A tyrosine on a helix, with leucines nearby and charged residues on either side, marks the binding site on the CdiI immunity protein domain-containing protein from Psychrobacter. The binder is a 69-residue minibinder that meets this site with two helices. None of the designs has been made or assayed, so all structures and binding effects are predictions.

Target sequence: MVSYTEIRHRVLDSFYSYLLDKPQDCNSYESILGYTLYDFETGFSDIEVFIIDFVVYVLCQDFADSQDLAKTLKKSLLERIDYDFAGFIRQIKPGIDDREEFLADLYSMGLISEQRRQG

Starting binder: SDEETLAWYENRGAELSREWSEAVDAHHRGEISREEALRRMQELFDQLEKLRKEEFEYEREVRARRARQ

The two are predicted to dock like this:
């Protein structure tokens, strides 16, 4: 069982740490977001990886030069959601402590419909 | 008006983004610690997320209202 909020804070800590530590060595926010993803590449469950990818996707919306990464992540996220939505929900509801907040965030980012959020 | 409200969301988002960038710059100038910069950036991200959710709901309400006309 995982905390969406805890994983979000860990991802933000990684991203902001890279930004603060290497401002002159990084050409773009997309590069820094790529480094952030790499920090979380191994040692995480499928649902944890989904949350990590989602948080990085959200960060891409705030930084205009991250459009290629955002497109890649959006495609991957939607593929996992739409492949088997009932299966996805069966993983989310018992797997995430703050699942209602997570689903609300997916909805607000346009990744699921209101019906699916309530469902 | 709908346009004035959407402009307010945009302007508020720009204000928060400027504060976020200033936290980064202040750290690079040595004016605040790394830990303080991280704290400010996290807080500002939370505020930007809340603002984005509010704007999304407002835009949905506008579209629904206009679709009924």
């Amino acid at each position: 069982m995982v905390s969406y909020t805890e994983i979000r804070h860990r991802v933000l800590d990684s991203f902001y740490s890279y930004l603060l530590d290497k401002p002159q060595d990084c050409n773009s926010y997309e590069s820094i977001l790529g480094y952030t993803l790499y920090d979380f590449e191994t040692g995480f469950s499928d649902i944890e990886v989904f949350i990590i990818d989602f948080v990085v996707y959200v960060l891409c919306q705030d930084f205009a030069d991250s459009q290629d990464l955002a497109k890649t992540l959006k495609k991957s996220l939607l593929e996992r959601i739409d492949y088997d939505f009932a299966g996805f929900i069966r993983q989310i509801k018992p797997g995430i402590d703050d699942r209602e907040e997570f689903l609300a965030d997916l909805y607000s980012m346009g990744l699921i419909s209101e019906q699916r959020r309530q469902g | 008006s709908d346009e004035e409200t959407l402009a307010w969301y945009e302007n508020r988002g720009a204000e928060l983004s400027r504060e976020w960038s200033e936290a980064v710059d202040a750290h690079h100038r040595g004016e605040i610690s790394r830990e303080e910069a991280l704290r400010r950036m996290q807080e500002l991200f939370d505020q930007l997320e809340k603002l984005r959710k509010e704007e999304f709901e407002y835009e949905r309400e506008v579209r629904a209202r206009r679709a009924r006309q």

Each round applies swaps to the baseline, the best design so far. Positions always refer to the binder.

Round 1 swaps H to M at position 28 and F to I at position 45, and predicted binding is weaker. In the baseline, H28 hydrogen-bonds to the backbone of target L20, while F45 rests against target L12, V58 and L59. The variant cannot be placed reliably, but losing either the polar contact or the aromatic bulk could matter.

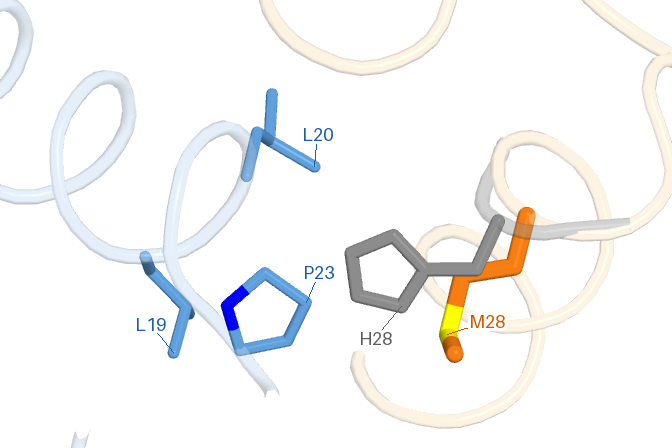
H (gray) to M (orange) at position 28, overlaid on the baseline pose, with target L19, L20 and P23 in blue. Only one of the repeated predictions is pictured each time, with dashes for its possible hydrogen bonds; the description keeps to bonds found in a majority of the models.

Round 2, H to Y at position 27 and R to K at position 52, gives a predicted gain. Y27 retains the contact with target L20 and reaches target D21, adding packing and a hydrogen bond. K52 preserves the salt bridge to target D62. The longer tyrosine is a plausible cause, though contacts also shift elsewhere. Both swaps enter the baseline.

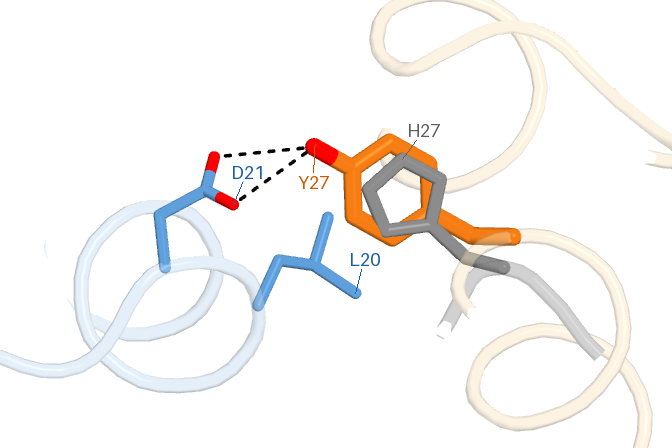
H to Y at position 27, with target L20 and D21.

Round 3 swaps A to Y at position 37 and L to M at position 38. Predicted affinity falls sharply. Both original residues lie against target L20, and L38 also meets target Y16. No dependable complex emerges, so crowding by the much larger tyrosine is only an inference.

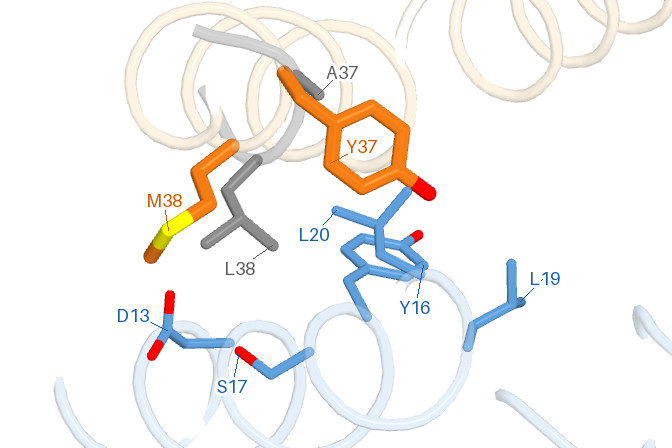
A to Y at position 37 and L to M at position 38, overlaid on the baseline pose near target Y16 and L20.

Round 4, L to N at position 44 and K to H at position 52, leaves the prediction about level. Position 44 has no lasting target contact in either form. Histidine gives up the salt bridge and only grazes target D62, suggesting that this charge pair is dispensable here. The baseline stands.

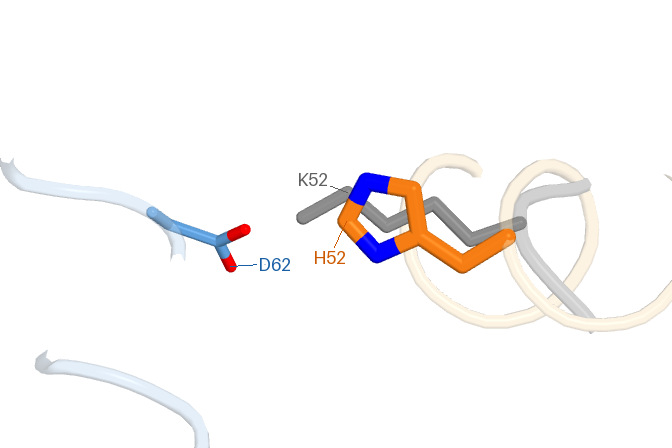
K to H at position 52, with target D62.

Round 5 swaps T to I at position 5 and V to I at position 24, and the variant outperforms the baseline in silico. Position 5 stays off the interface, while I24 touches target L20 where valine touched both L19 and L20. These contacts do not explain the gain. Both swaps are kept.

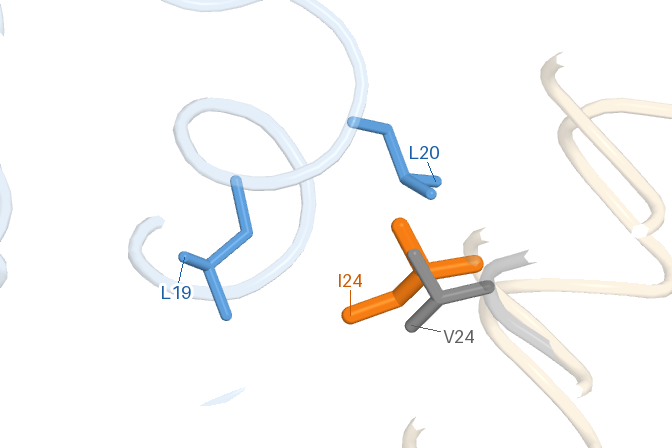
V to I at position 24, with target L19 and L20.

Round 6 combines R to Y at position 34, A to L at position 37 and L to T at position 38, for a large predicted loss. Baseline R34 hydrogen-bonds to target S17 and pairs with target D21, while the other two cover target L20. The variant's placement is uncertain; lost charge and reshaped packing may both contribute.

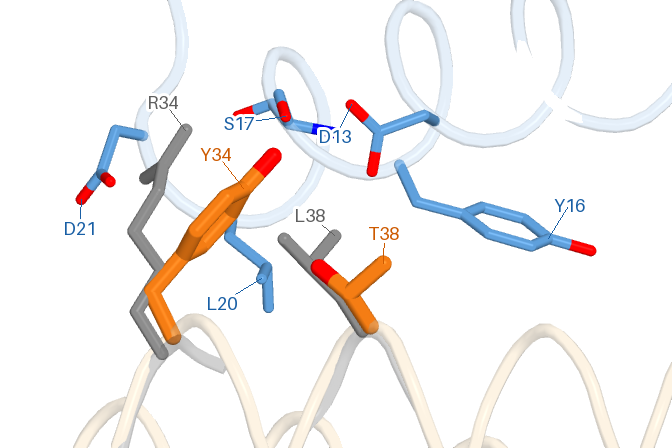
R to Y at position 34 and L to T at position 38, overlaid on the baseline pose near target Y16, S17, L20 and D21.

Round 7 swaps W to F at position 20, R to Y at position 34 and M to Q at position 41. It comes out far behind in the prediction. F20 loses contact with target Y16, Y34 cannot form the salt bridge to target D21, and Q41 sets a polar amide against target Y16 and L20. Any of these could be costly.

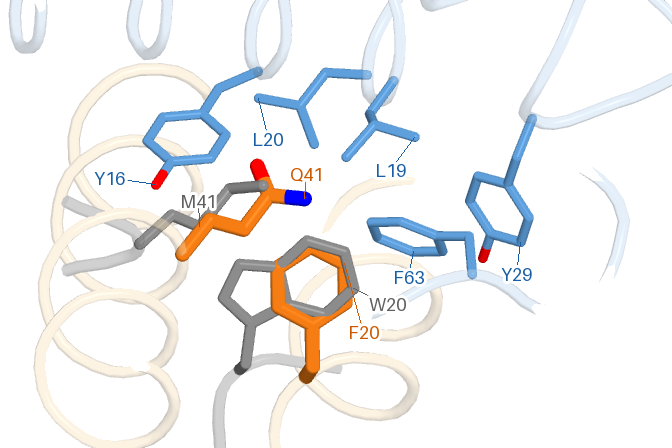
W to F at position 20 and M to Q at position 41, with target Y16, L19, L20 and F63.

In round 8, with F to L at position 45 and F to H at position 56, predicted binding is much weaker. Baseline F45 contacts target L12 and L59, and F56 contacts target Y107 and S108. The variant has no trustworthy arrangement, perhaps because it offers less nonpolar surface.

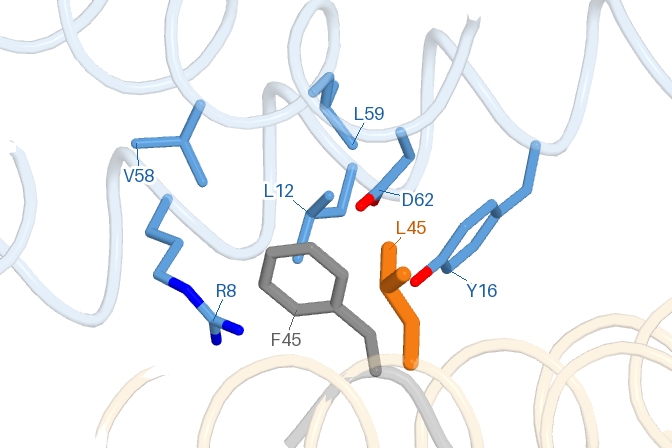
F to L at position 45, with target L12, V58 and L59.

Round 9 swaps E to G at position 49, K to T at position 53 and E to D at position 57, with little predicted change. The glutamates only skim the target to begin with. T53 forfeits the salt bridge to target D105, which thus appears nonessential. The swaps are not retained.

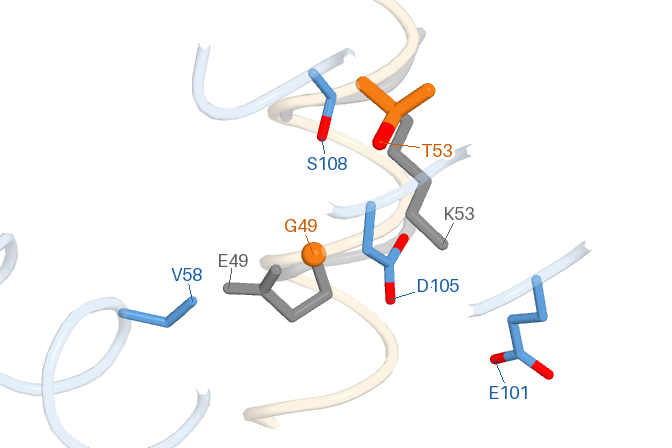
E to G at position 49 and K to T at position 53, with target V58, D105 and S108.

Round 10 brings I to V at position 24, Y to R at position 27 and L to I at position 38. Predicted affinity falls steeply. All three baseline residues surround target L20, and the new contacts cannot be assigned. Valine served at position 24 earlier, so suspicion rests more on the lost aromatic ring or on isoleucine's different branching.

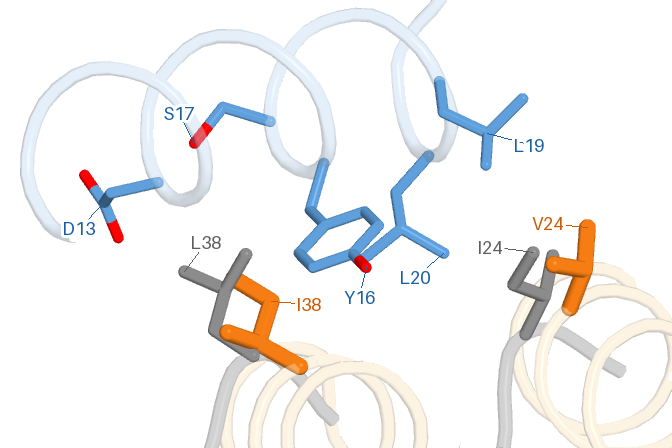
I to V at position 24 and L to I at position 38, with target Y16, L19 and L20.

Round 11, M to Q at position 41 and Y to F at position 58, underperforms by a wide margin in silico. No reliable binding geometry is found. M41 lies against target Y16 and L20, whereas position 58 has no stable contact, so added polarity at position 41 is the likelier cause.

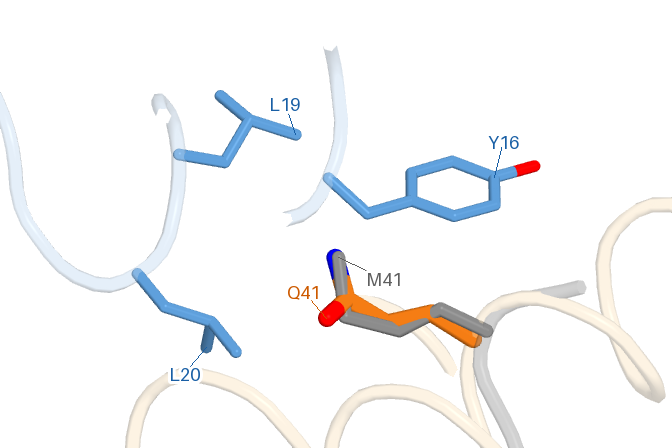
M to Q at position 41, with target Y16, L19 and L20.

Round 12 swaps R to H at position 34 and F to V at position 56, and predicted binding is essentially unchanged. H34 trades arginine's polar bonds for packing against target S17 and L20, and V56 still reaches target Y107. A new hydrogen bond from binder Q42 to target D13 may compensate. The baseline stays.

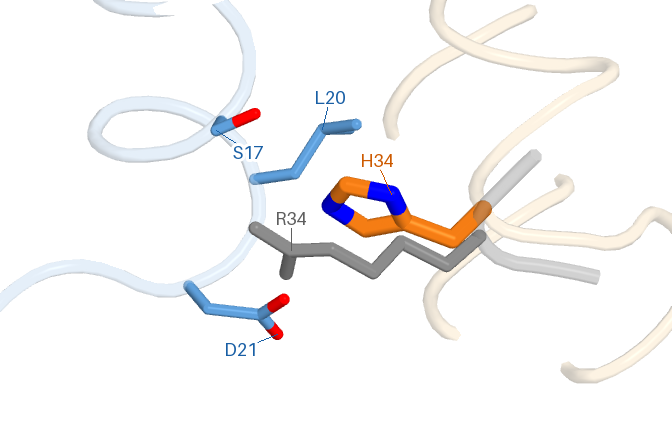
R to H at position 34, with target S17, L20 and D21.

Round 13 combines Y to M at position 27, L to H at position 38 and E to W at position 49, giving a predicted loss. W49 finds target R8, F54 and V58, but the binder shifts. M27 lacks the bond to target D21, and H38 misses target L20. The new packing apparently fails to repay these losses.

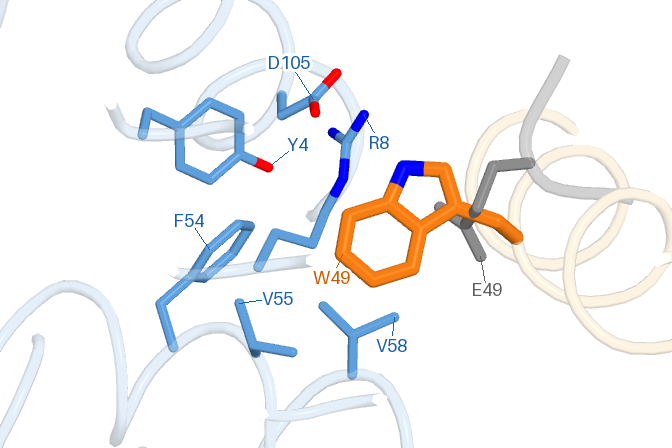
E to W at position 49, with target R8, F54 and V58.

Round 14, A to F at position 37 and Q to R at position 42, roughly ties in the prediction. F37 still contacts target L20, so bulk at this position cannot alone explain rounds 3 and 6. R42 exchanges hydrogen bonding to target H9 for a salt bridge to target D13, while binder Y27 loses target D21. The changes may cancel, and neither swap is kept.

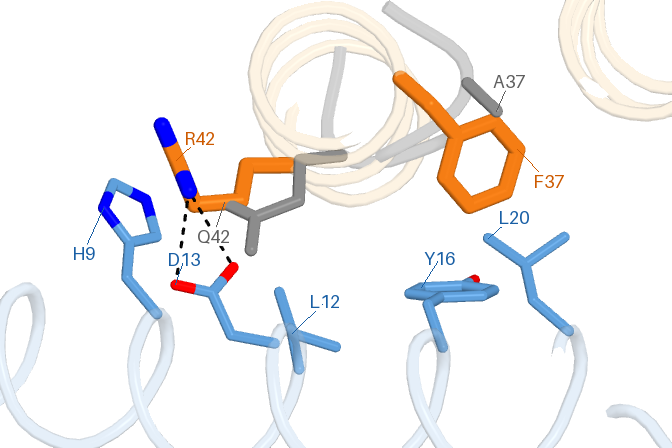
A to F at position 37 and Q to R at position 42, with target H9, D13 and L20.

Round 15 swaps I to M at position 24 and R to A at position 34. The predicted loss is large, and the complex is unresolved. Methionine may fit target L20 less well than isoleucine. Alanine is probably too short to replace arginine's bonds to target S17 and D21 with packing, as histidine did.

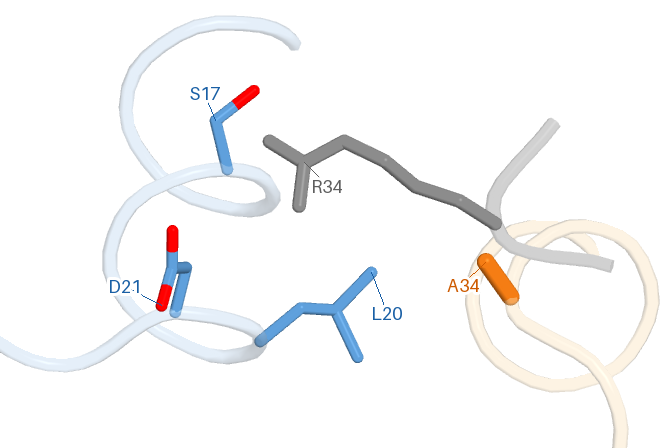
R to A at position 34, with target S17, L20 and D21.

Round 16, Y to N at position 27 and F to W at position 45, comes out behind in the prediction. N27 no longer reaches target D21. W45 adds contact with target Y16 and D62, but binder W20 loses its hydrogen bond to that tyrosine, possibly because the larger ring disturbs the fit.

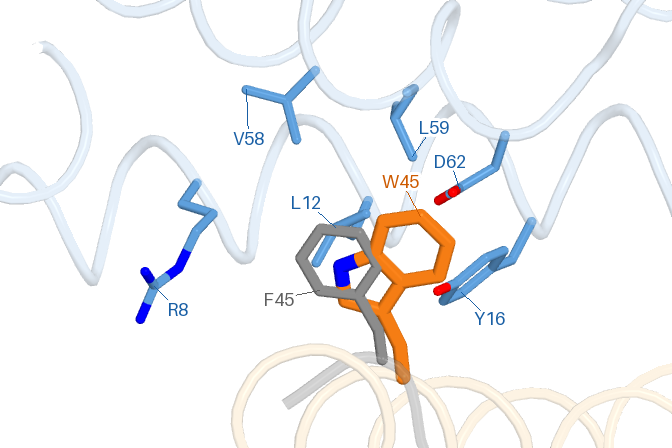
F to W at position 45, with target L12, Y16, L59 and D62.

Round 17 swaps G to K at position 13 and F to R at position 56, and predicted affinity rises. Where phenylalanine leaned on target Y107 and S108, arginine hydrogen-bonds to the side chain and backbone of target S108. K13 makes no steady contact, although replacing glycine may stabilize the helix. Both swaps join the baseline.

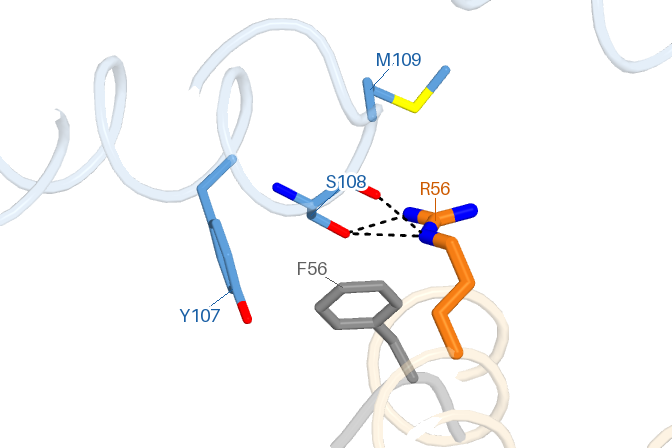
F to R at position 56, with target Y107, S108 and M109.

In round 18, with E to R at position 49 and K to G at position 52, predicted binding is weaker. R49 pairs with target E101 and D105 but approaches the positive charge of target R8. G52 drops the bridge to target D62. Since that loss was tolerated in round 4, repulsion or a helix loosened by glycine seems more likely.

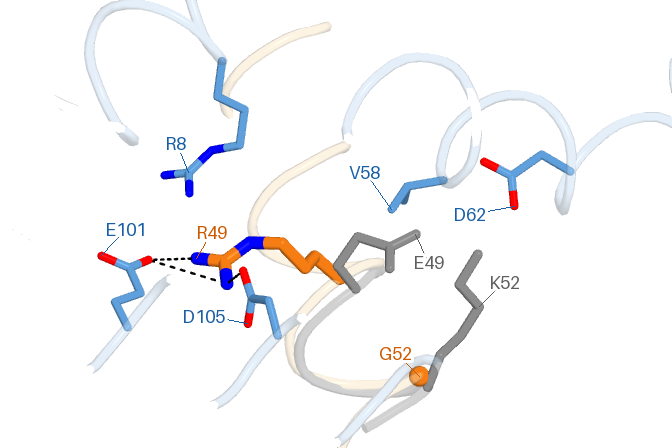
E to R at position 49 and K to G at position 52, with target R8, D62, E101 and D105.

Round 19 swaps W to F at position 20, D to E at position 46 and Y to F at position 58. It comes out ahead in the prediction. F20 keeps only its packing against target Y16, E46 maintains the salt bridge to target R8, and F58 stays off the interface. Binder F45 gains contact with target Y16, but the contacts offer no clear explanation. All three swaps are kept, and their tolerance casts further suspicion on glutamine at position 41 in rounds 7 and 11.

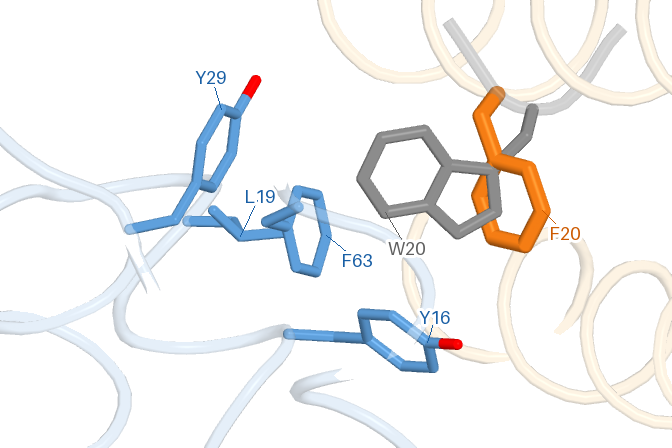
W to F at position 20, with target Y16, L19 and F63.

The round 19 design is the best overall, with predicted binding much stronger than at the start.

Final binder: SDEEILAWYENRKAELSREFSEAIDAYHRGEISREEALRRMQELFEQLEKLKKEEREFEREVRARRARQ

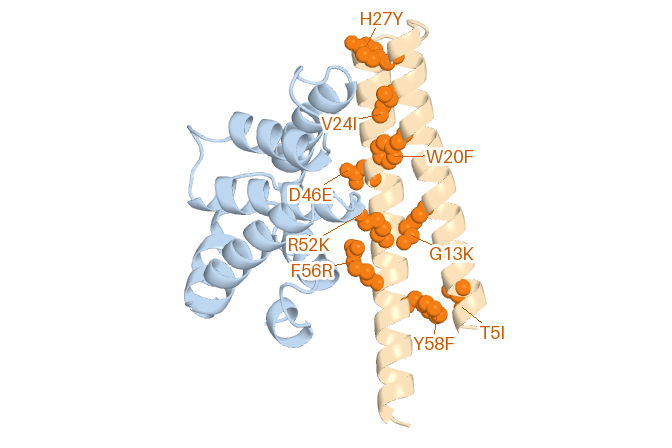
The final complex, with the target pale blue, the binder pale orange and side chains changed from the start as orange spheres.

For this target, the predictions favor a nonpolar core over target L12, Y16 and L20: an aromatic ring at binder position 20, isoleucine at 24, leucine at 38, methionine at 41 and phenylalanine at 45. Around it they favor polar partners, with binder Y27 and R34 at target D21, H28 at the backbone of target L20, an acid at position 46 facing target R8, and R56 at target S108. The salt bridges from positions 52 and 53 appear less important.

They disfavor designs that replace binder L38 or F45, put a polar amide at position 41, cut position 34 back to alanine, or combine arginine at 49 with glycine at 52. Because every round changes several residues, each single-position preference remains an inference.